Client: My target is a bacterial protein containing a methylated-DNA-[protein]-cysteine S-methyltransferase DNA binding domain. Where does my nanobody sit on it?

Target sequence: MVSYFSNNTSLENRALQIWQVLIGFSYDRKITTYGEIADILGYKGAGTMDRQLGHILHFCSQNKLPPLSVLVVNAETGLPGDGFDSIGDLHKSREKVFNYDWFNLMPPTPEQFAQSWSVAEENDFNI

Starting nanobody: QVQLVESGGALVQPGGSLRLSCAASGFEDVVFGMRWYRQAPGKEREWVAGMNLFFGRISYEDSVKGRFTISRDDARNTVYLQMNSLKPEDTAVYYCNVEGIDEYWGQGTQVTVSS

Structure prediction before any mutation:
Amino acid sequence: MVSYFSNNTSLENRALQIWQVLIGFSYDRKITTYGEIADILGYKGAGTMDRQLGHILHFCSQNKLPPLSVLVVNAETGLPGDGFDSIGDLHKSREKVFNYDWFNLMPPTPEQFAQSWSVAEENDFNI
Amino acid sequence: QVQLVESGGALVQPGGSLRLSCAASGFEDVVFGMRWYRQAPGKEREWVAGMNLFFGRISYEDSVKGRFTISRDDARNTVYLQMNSLKPEDTAVYYCNVEGIDEYWGQGTQVTVSS
């Protein structure tokens, strides 16, 4: 019996759905937008995927993986999130993402994403 | 070489104000979180305020909400914690925390609120 993401719409399931697209984009060294992801996955509008991308971000951070979520930018600013302005070098961080062998990594489960989000929430790092 | 340097801790009377600073330097990779924690004598370290740099979000622990404000300078290398209406229970060593691919802690700055 197969399962569908359309029947499993929690934040952690959506994080896995987005992860699958982003690791392919990493292989192609592609920066993408919220709108493009929404179009590919059939989401209504570009809206906010911030919490779903946050699940991916926290999972990567807590497991010392490159920050996969920085591949997704706001089309108006060209930057991640809501006009991301951080210490450090975004280009160098993206190079680490592009150079990581994501296809050798077993994909995280929704439960692992949820656990990473819960840890970040306990530290009030979310939203 | 990554460095986090806290400053601004002092002895103040209840109801007073302080501004803590955390100067960050030497980061190669982007960071996603800049936070303040505190640890009172005999207690566990607790989160106070945080700035999620990826999503542009700021949050506070309930007991400091409305009294404390986290912010950054225009150069984005320094994080501040403006602490108003200070209470004796705010007495603690305050720590800066920065997280990206790795996590970094400052050495702490002592805040003492004494009547």

Consultant: The modelled site spans helical residues such as Leu57, Val70 and Lys96, the loop from Pro80 to Asp89, and the C-terminal tail. Numbering is sequential along each chain, not by an antibody scheme. All structures and binding changes here are computed predictions, unconfirmed by measurement.

Client: I'm deciding whether to order V30G/G33R/F54L. Does it bind better or worse than the starting design?

Consultant: Far worse; predicted binding drops sharply. In the starting design, the binder's Val30 rests against target Phe84, Asp89 and Leu90, Gly33 grazes target Phe125, and Phe54 sits in a largely hydrophobic patch. The variant has no reliable pose, so I can't apportion blame among the substitutions.

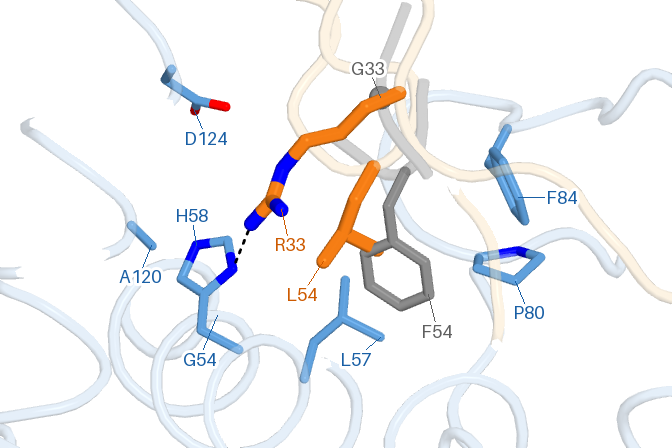
F54L and G33R near target Leu57, His58 and Phe84, with old side chains gray, new ones orange and target residues blue. Only one of the repeated predictions is pictured each time, with dashes for its possible hydrogen bonds; the text follows the consensus of the predictions, so the two can differ.

Client: What does R35I do to binding?

Consultant: It is predicted to weaken binding. Both side chains at this CDR1 position touch target Phe125, so the local contact doesn't explain it. The cost may lie elsewhere: binder Glu28 and Val31 lose their backbone hydrogen bonds to target Asp89 and Ser86.

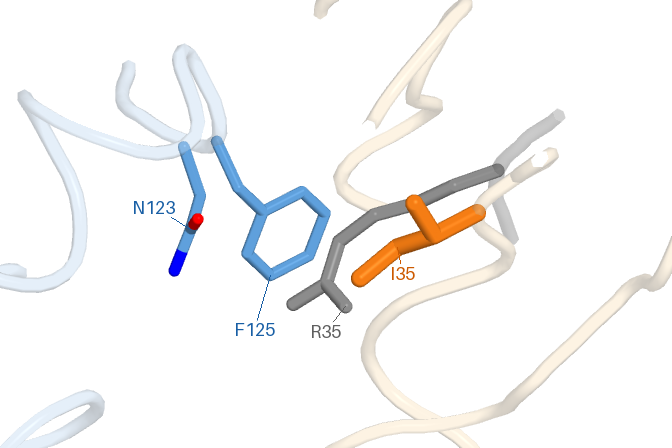
R35I beside target Asn123 and Phe125.

Client: True or false: relative to the running best, F54L would favor binding.

Consultant: False; it is expected to disfavor binding. Phe54 in CDR2 contacts target Leu57, Ser69, Val70, Pro80 and Phe84. The smaller leucine no longer reaches Ser69 or Val70, and some CDR1 contacts disappear too, suggesting a looser fit in this design.

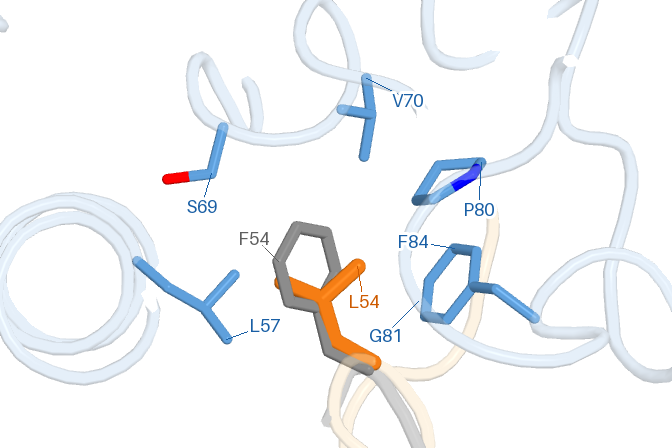
F54L among target Leu57, Ser69, Val70 and Phe84.

Client: If D29E were adopted, would it be worth keeping?

Consultant: Not especially; computed binding barely changes. Either acid at this CDR1 position forms a salt bridge with target Lys96, whose flexible side chain probably accommodates the extra length. Asp29 stays.

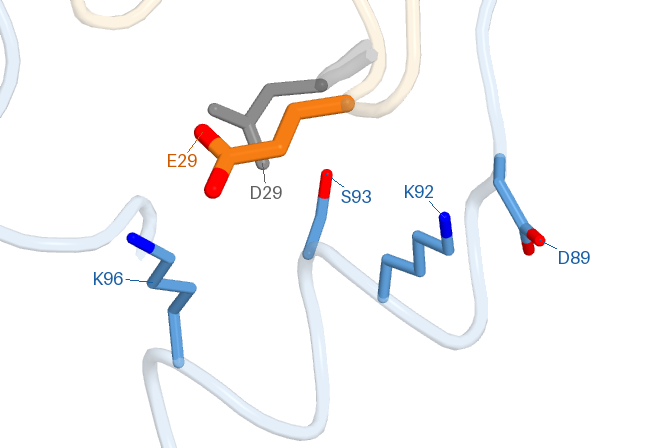
D29E near target Lys92 and Lys96.

Client: True or false: V31Q strengthens binding.

Consultant: False; predicted binding gets much weaker. Val31 in CDR1 lies against target Ile87, while its backbone hydrogen-bonds to target Ser86 and Ile87. The variant can't be placed with confidence, but a longer, polar side chain plausibly fits poorly so close to that loop.

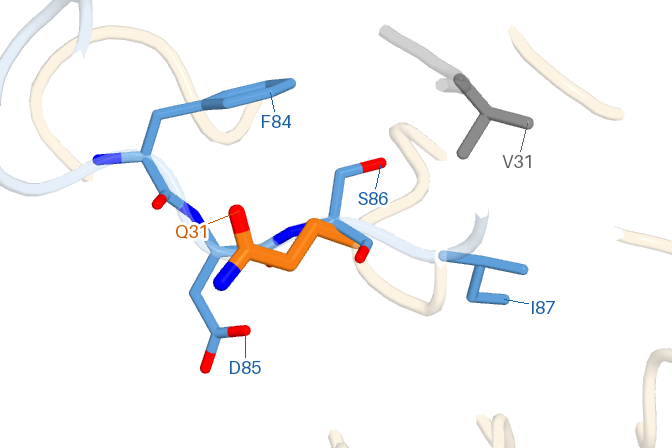
V31Q laid onto the earlier design's pose, beside target Ser86 and Ile87.

Client: Suppose I order F27H/F55I/S59Q. Does it bind better or worse than the running best?

Consultant: Much worse, by prediction. Originally, binder Phe27 touches target Ile87, Phe55 lies along target Asp50, Leu53 and Gly54, and Ser59 hydrogen-bonds to the backbone of target Asp124. Changing the hydrophobic rings and lengthening the serine could disturb any of these, and no dependable pose shows which.

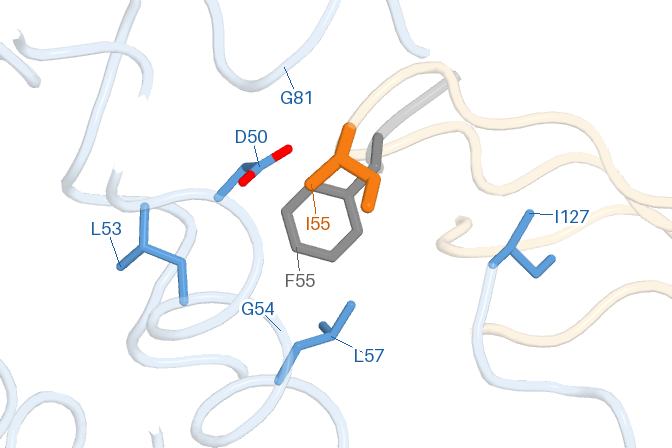
F55I beside target Asp50, Leu53 and Gly54.

Client: What does V30R/F32S/F54N do to binding?

Consultant: It greatly weakens modelled binding and leaves the pose uncertain. Binder Val30, Phe32 and Phe54 all meet target Phe84, and both rings also contact target Leu57 and Val70. Charged or polar replacements probably cover this hydrophobic surface badly, though their effects can't be separated.

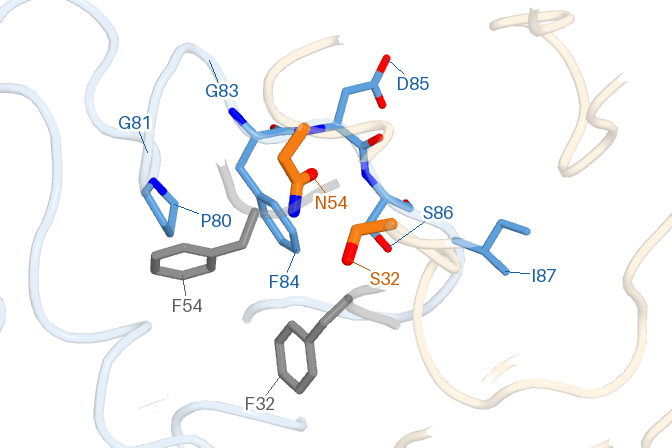
F54N and F32S laid onto the earlier design's pose, near target Pro80 and Phe84.

Client: True or false: compared with the running best, D29V would favor binding.

Consultant: False; it is predicted to strongly disfavor binding. Valine cannot make the salt bridge to target Lys96 that aspartate and glutamate both form. Losing the charge is a likely cause, although there is no trustworthy pose to check.

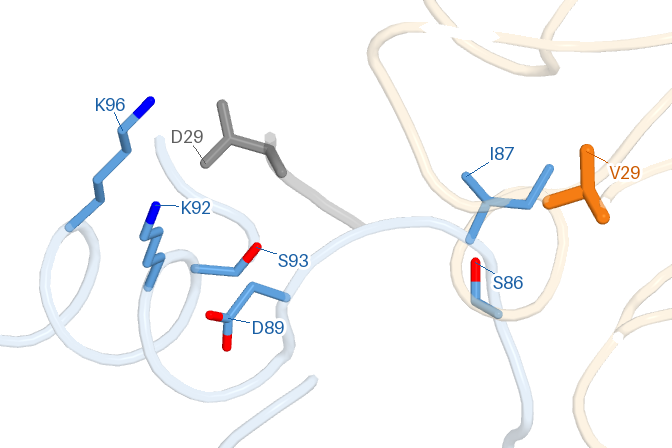
D29V laid onto the earlier design's pose, near target Ser93 and Lys96.

Client: Would E28T be worth keeping for binding purposes?

Consultant: Not especially; predicted binding hardly moves. Threonine gives up this CDR1 position's salt bridge to target Lys92 but keeps its backbone hydrogen bond with target Asp89. The bridge may be dispensable, or offset by a new one between binder Arg72 and target Asp85. The starting design remains the running best.

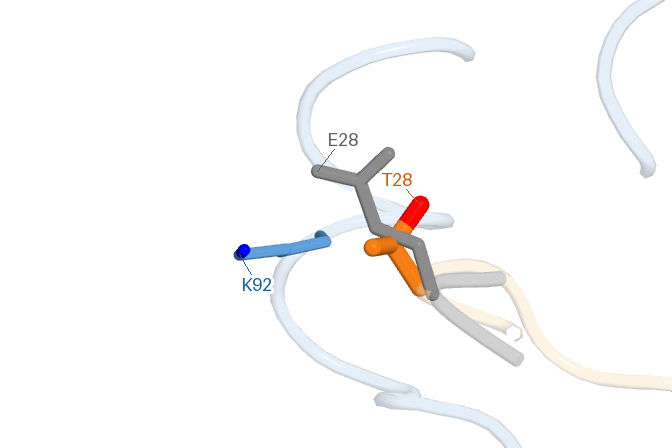
E28T beside target Lys92.

Client: True or false: G33F/G56K/E99Q strengthens binding.

Consultant: True, predicted binding improves greatly, and this design becomes the running best. In CDR1, Phe33 sets a ring against target Leu57 and His58, where glycine offers no side chain. In CDR2, Lys56 reaches target Asp82 and Gly83 from a position that had no steady contact. In CDR3, Gln99 still hydrogen-bonds to target Ser61, now through that residue's backbone.

Filling empty space plausibly helps, even though binder Val31 and Gly100 lose backbone hydrogen bonds. No single substitution can take the credit.

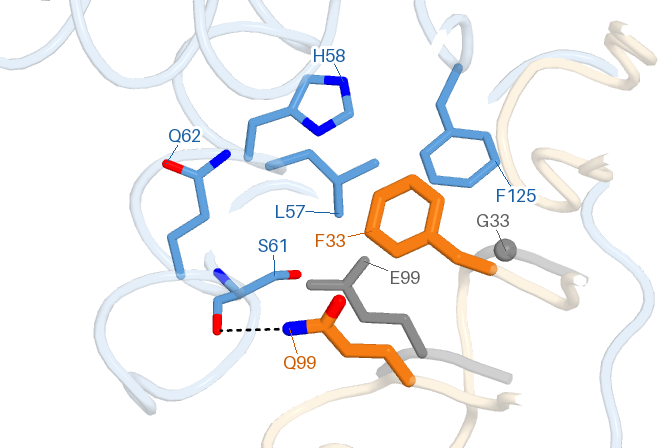
G33F and E99Q near target Leu57, His58 and Ser61.

Client: I'm considering ordering F54L on this new background. Better or worse?

Consultant: Neither; it is predicted to be about the same. Leucine again misses target Ser69 and Val70, but it keeps the position's newly acquired contact with target Gly81 and backbone hydrogen bond with target Asp82. That extra support may explain why the smaller side chain is now tolerated. Phe54 stays.

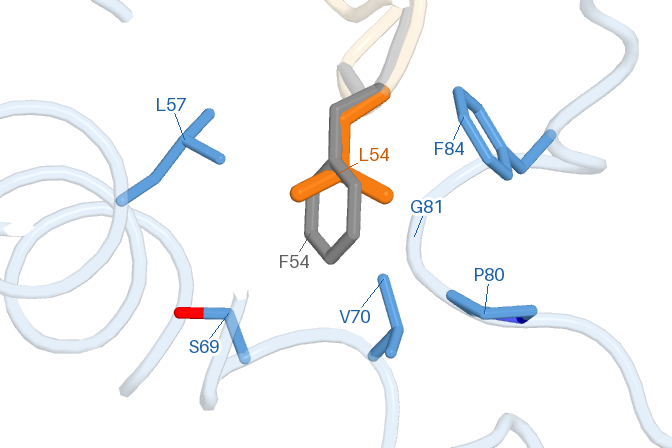
F54L among target Val70, Pro80, Gly81 and Phe84.

Client: What does E28R/D29Q/F55Y do to binding?

Consultant: It weakens computed binding severely. Binder Arg28 keeps its backbone bond but brings a positive charge close to target Lys92, while Gln29 touches target Lys96 without a salt bridge. Binder Tyr55 adds hydrogen bonds to the backbone of target Asp50 and Gly54. I suspect the poorer charge match with the lysines dominates, but no substitution is isolated here.

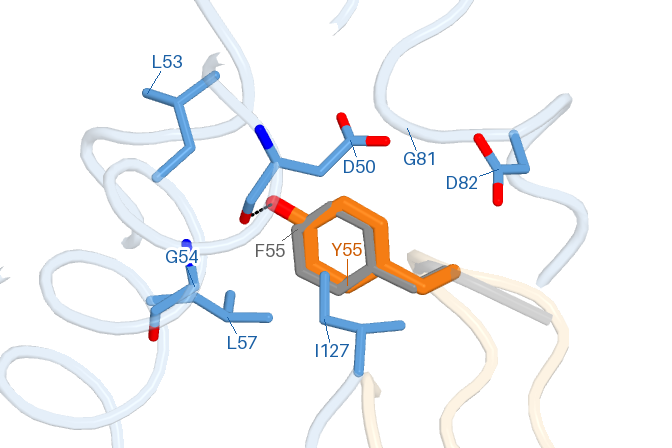
F55Y beside target Asp50, Gly54, Gly81 and Ile127.

Client: True or false: relative to the running best, D102E would favor binding.

Consultant: False; binding is expected to be essentially unaffected. Asp102 in CDR3 only brushes target Lys64, whereas the longer glutamate forms a salt bridge with it. Competition from water may leave that pairing little net value. Asp102 stays.

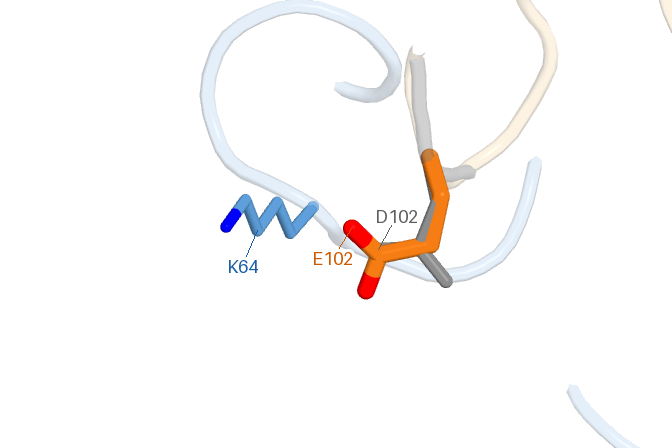
D102E beside target Lys64.

Client: If N52F were adopted, would it be worth keeping?

Consultant: Yes, predicted binding improves with it, making this the running best. Asn52 in CDR2 scarcely reaches target His58 and Phe125, while phenylalanine settles against both, plus target Leu57 and Ile127. The ring appears to fill a gap between the target's helix and tail. Binder Phe33 also gains contact with target Phe125, and binder Arg35 and Arg57 gain hydrogen bonds to target Asn123 and Asp124.

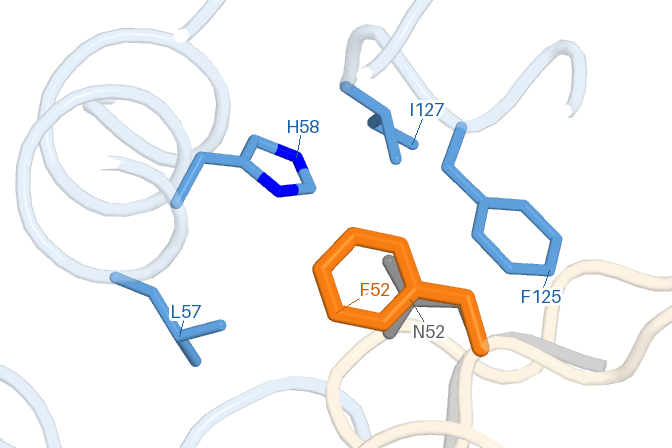
N52F among target Leu57, His58, Phe125 and Ile127.

Client: True or false: D29F strengthens binding.

Consultant: False; modelled binding gets weaker. The ring lies against target Lys92 and Lys96, but the salt bridge is gone, as is the one between binder Arg57 and target Asp124. Together with the glutamate and valine designs, this suggests that binder position 29 needs negative charge more than bulk.

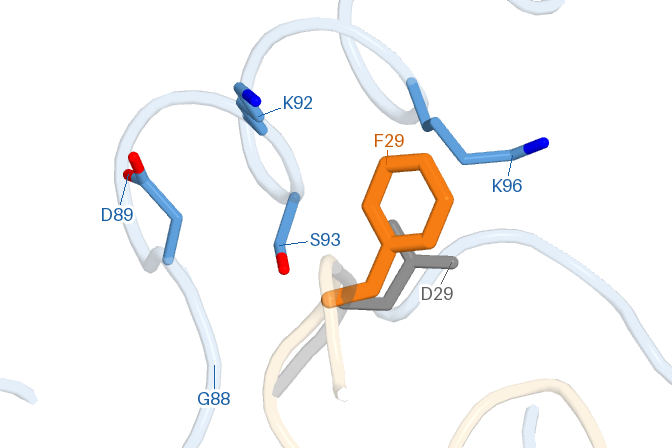
D29F beside target Lys92 and Lys96.

Client: I'm deciding whether to order E28T/V31M/F54W. Does it bind better or worse than the running best?

Consultant: Far worse; predicted binding falls steeply. Binder Thr28 keeps the backbone bond with target Asp89, and Met31 stays against target Ile87, adding a backbone bond there. Binder Trp54 reaches target Leu53 but loses target Gly81, Phe84 and the backbone bond with Asp82. Tryptophan may be too bulky for this patch, although methionine could also contribute. E28T alone is neutral on the starting background.

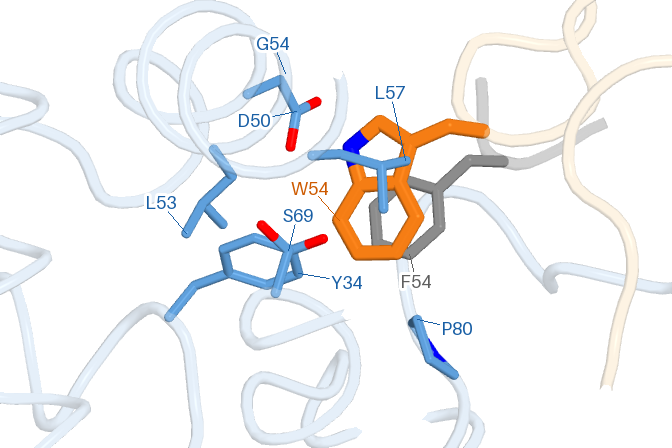
F54W among target Leu53, Leu57, Ser69 and Pro80.

Client: Which design comes out best overall?

Consultant: The one carrying G33F/N52F/G56K/E99Q. It is predicted to bind far better than the start, with a confidently modelled interface.

Final sequence: QVQLVESGGALVQPGGSLRLSCAASGFEDVVFFMRWYRQAPGKEREWVAGMFLFFKRISYEDSVKGRFTISRDDARNTVYLQMNSLKPEDTAVYYCNVQGIDEYWGQGTQVTVSS

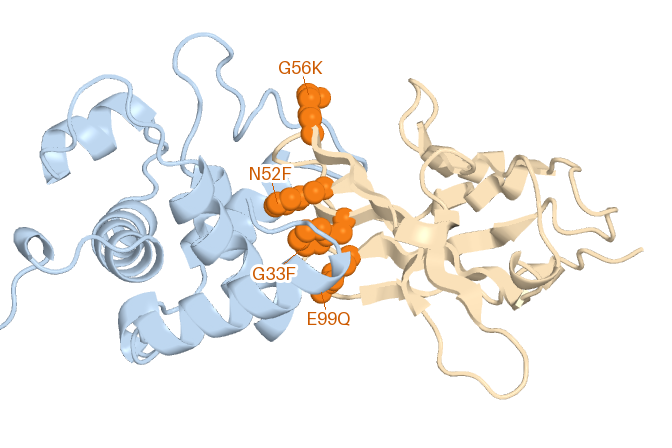
The whole final complex, with the target pale blue, the binder pale orange and side chains that differ from the start as orange spheres.

Client: So what does this target want from a binder?

Consultant: The predictions favor an aromatic core around target Leu57. Binder Phe32 and Phe54 cover target Val70 and Phe84, while binder Phe33 and Phe52 extend toward target His58 and Phe125. Around that core, they favor compact hydrophobic side chains at binder positions 30 and 31, and an acid at 29 facing target Lys96. Binder Lys56 and Gln99 belong to the favored design, though their evidence is shared with Phe33.

They disfavor removing the acid at binder position 29, glutamine at 31 and isoleucine at 35, and they tolerate leucine at 54 only in the better-supported background. Combined substitutions also caution against a polar core, arginine at 28 and tryptophan at 54. Salt bridges from binder positions 28 and 102 appear to matter little, so the clearest predicted gain comes from filling open hydrophobic space beside the core.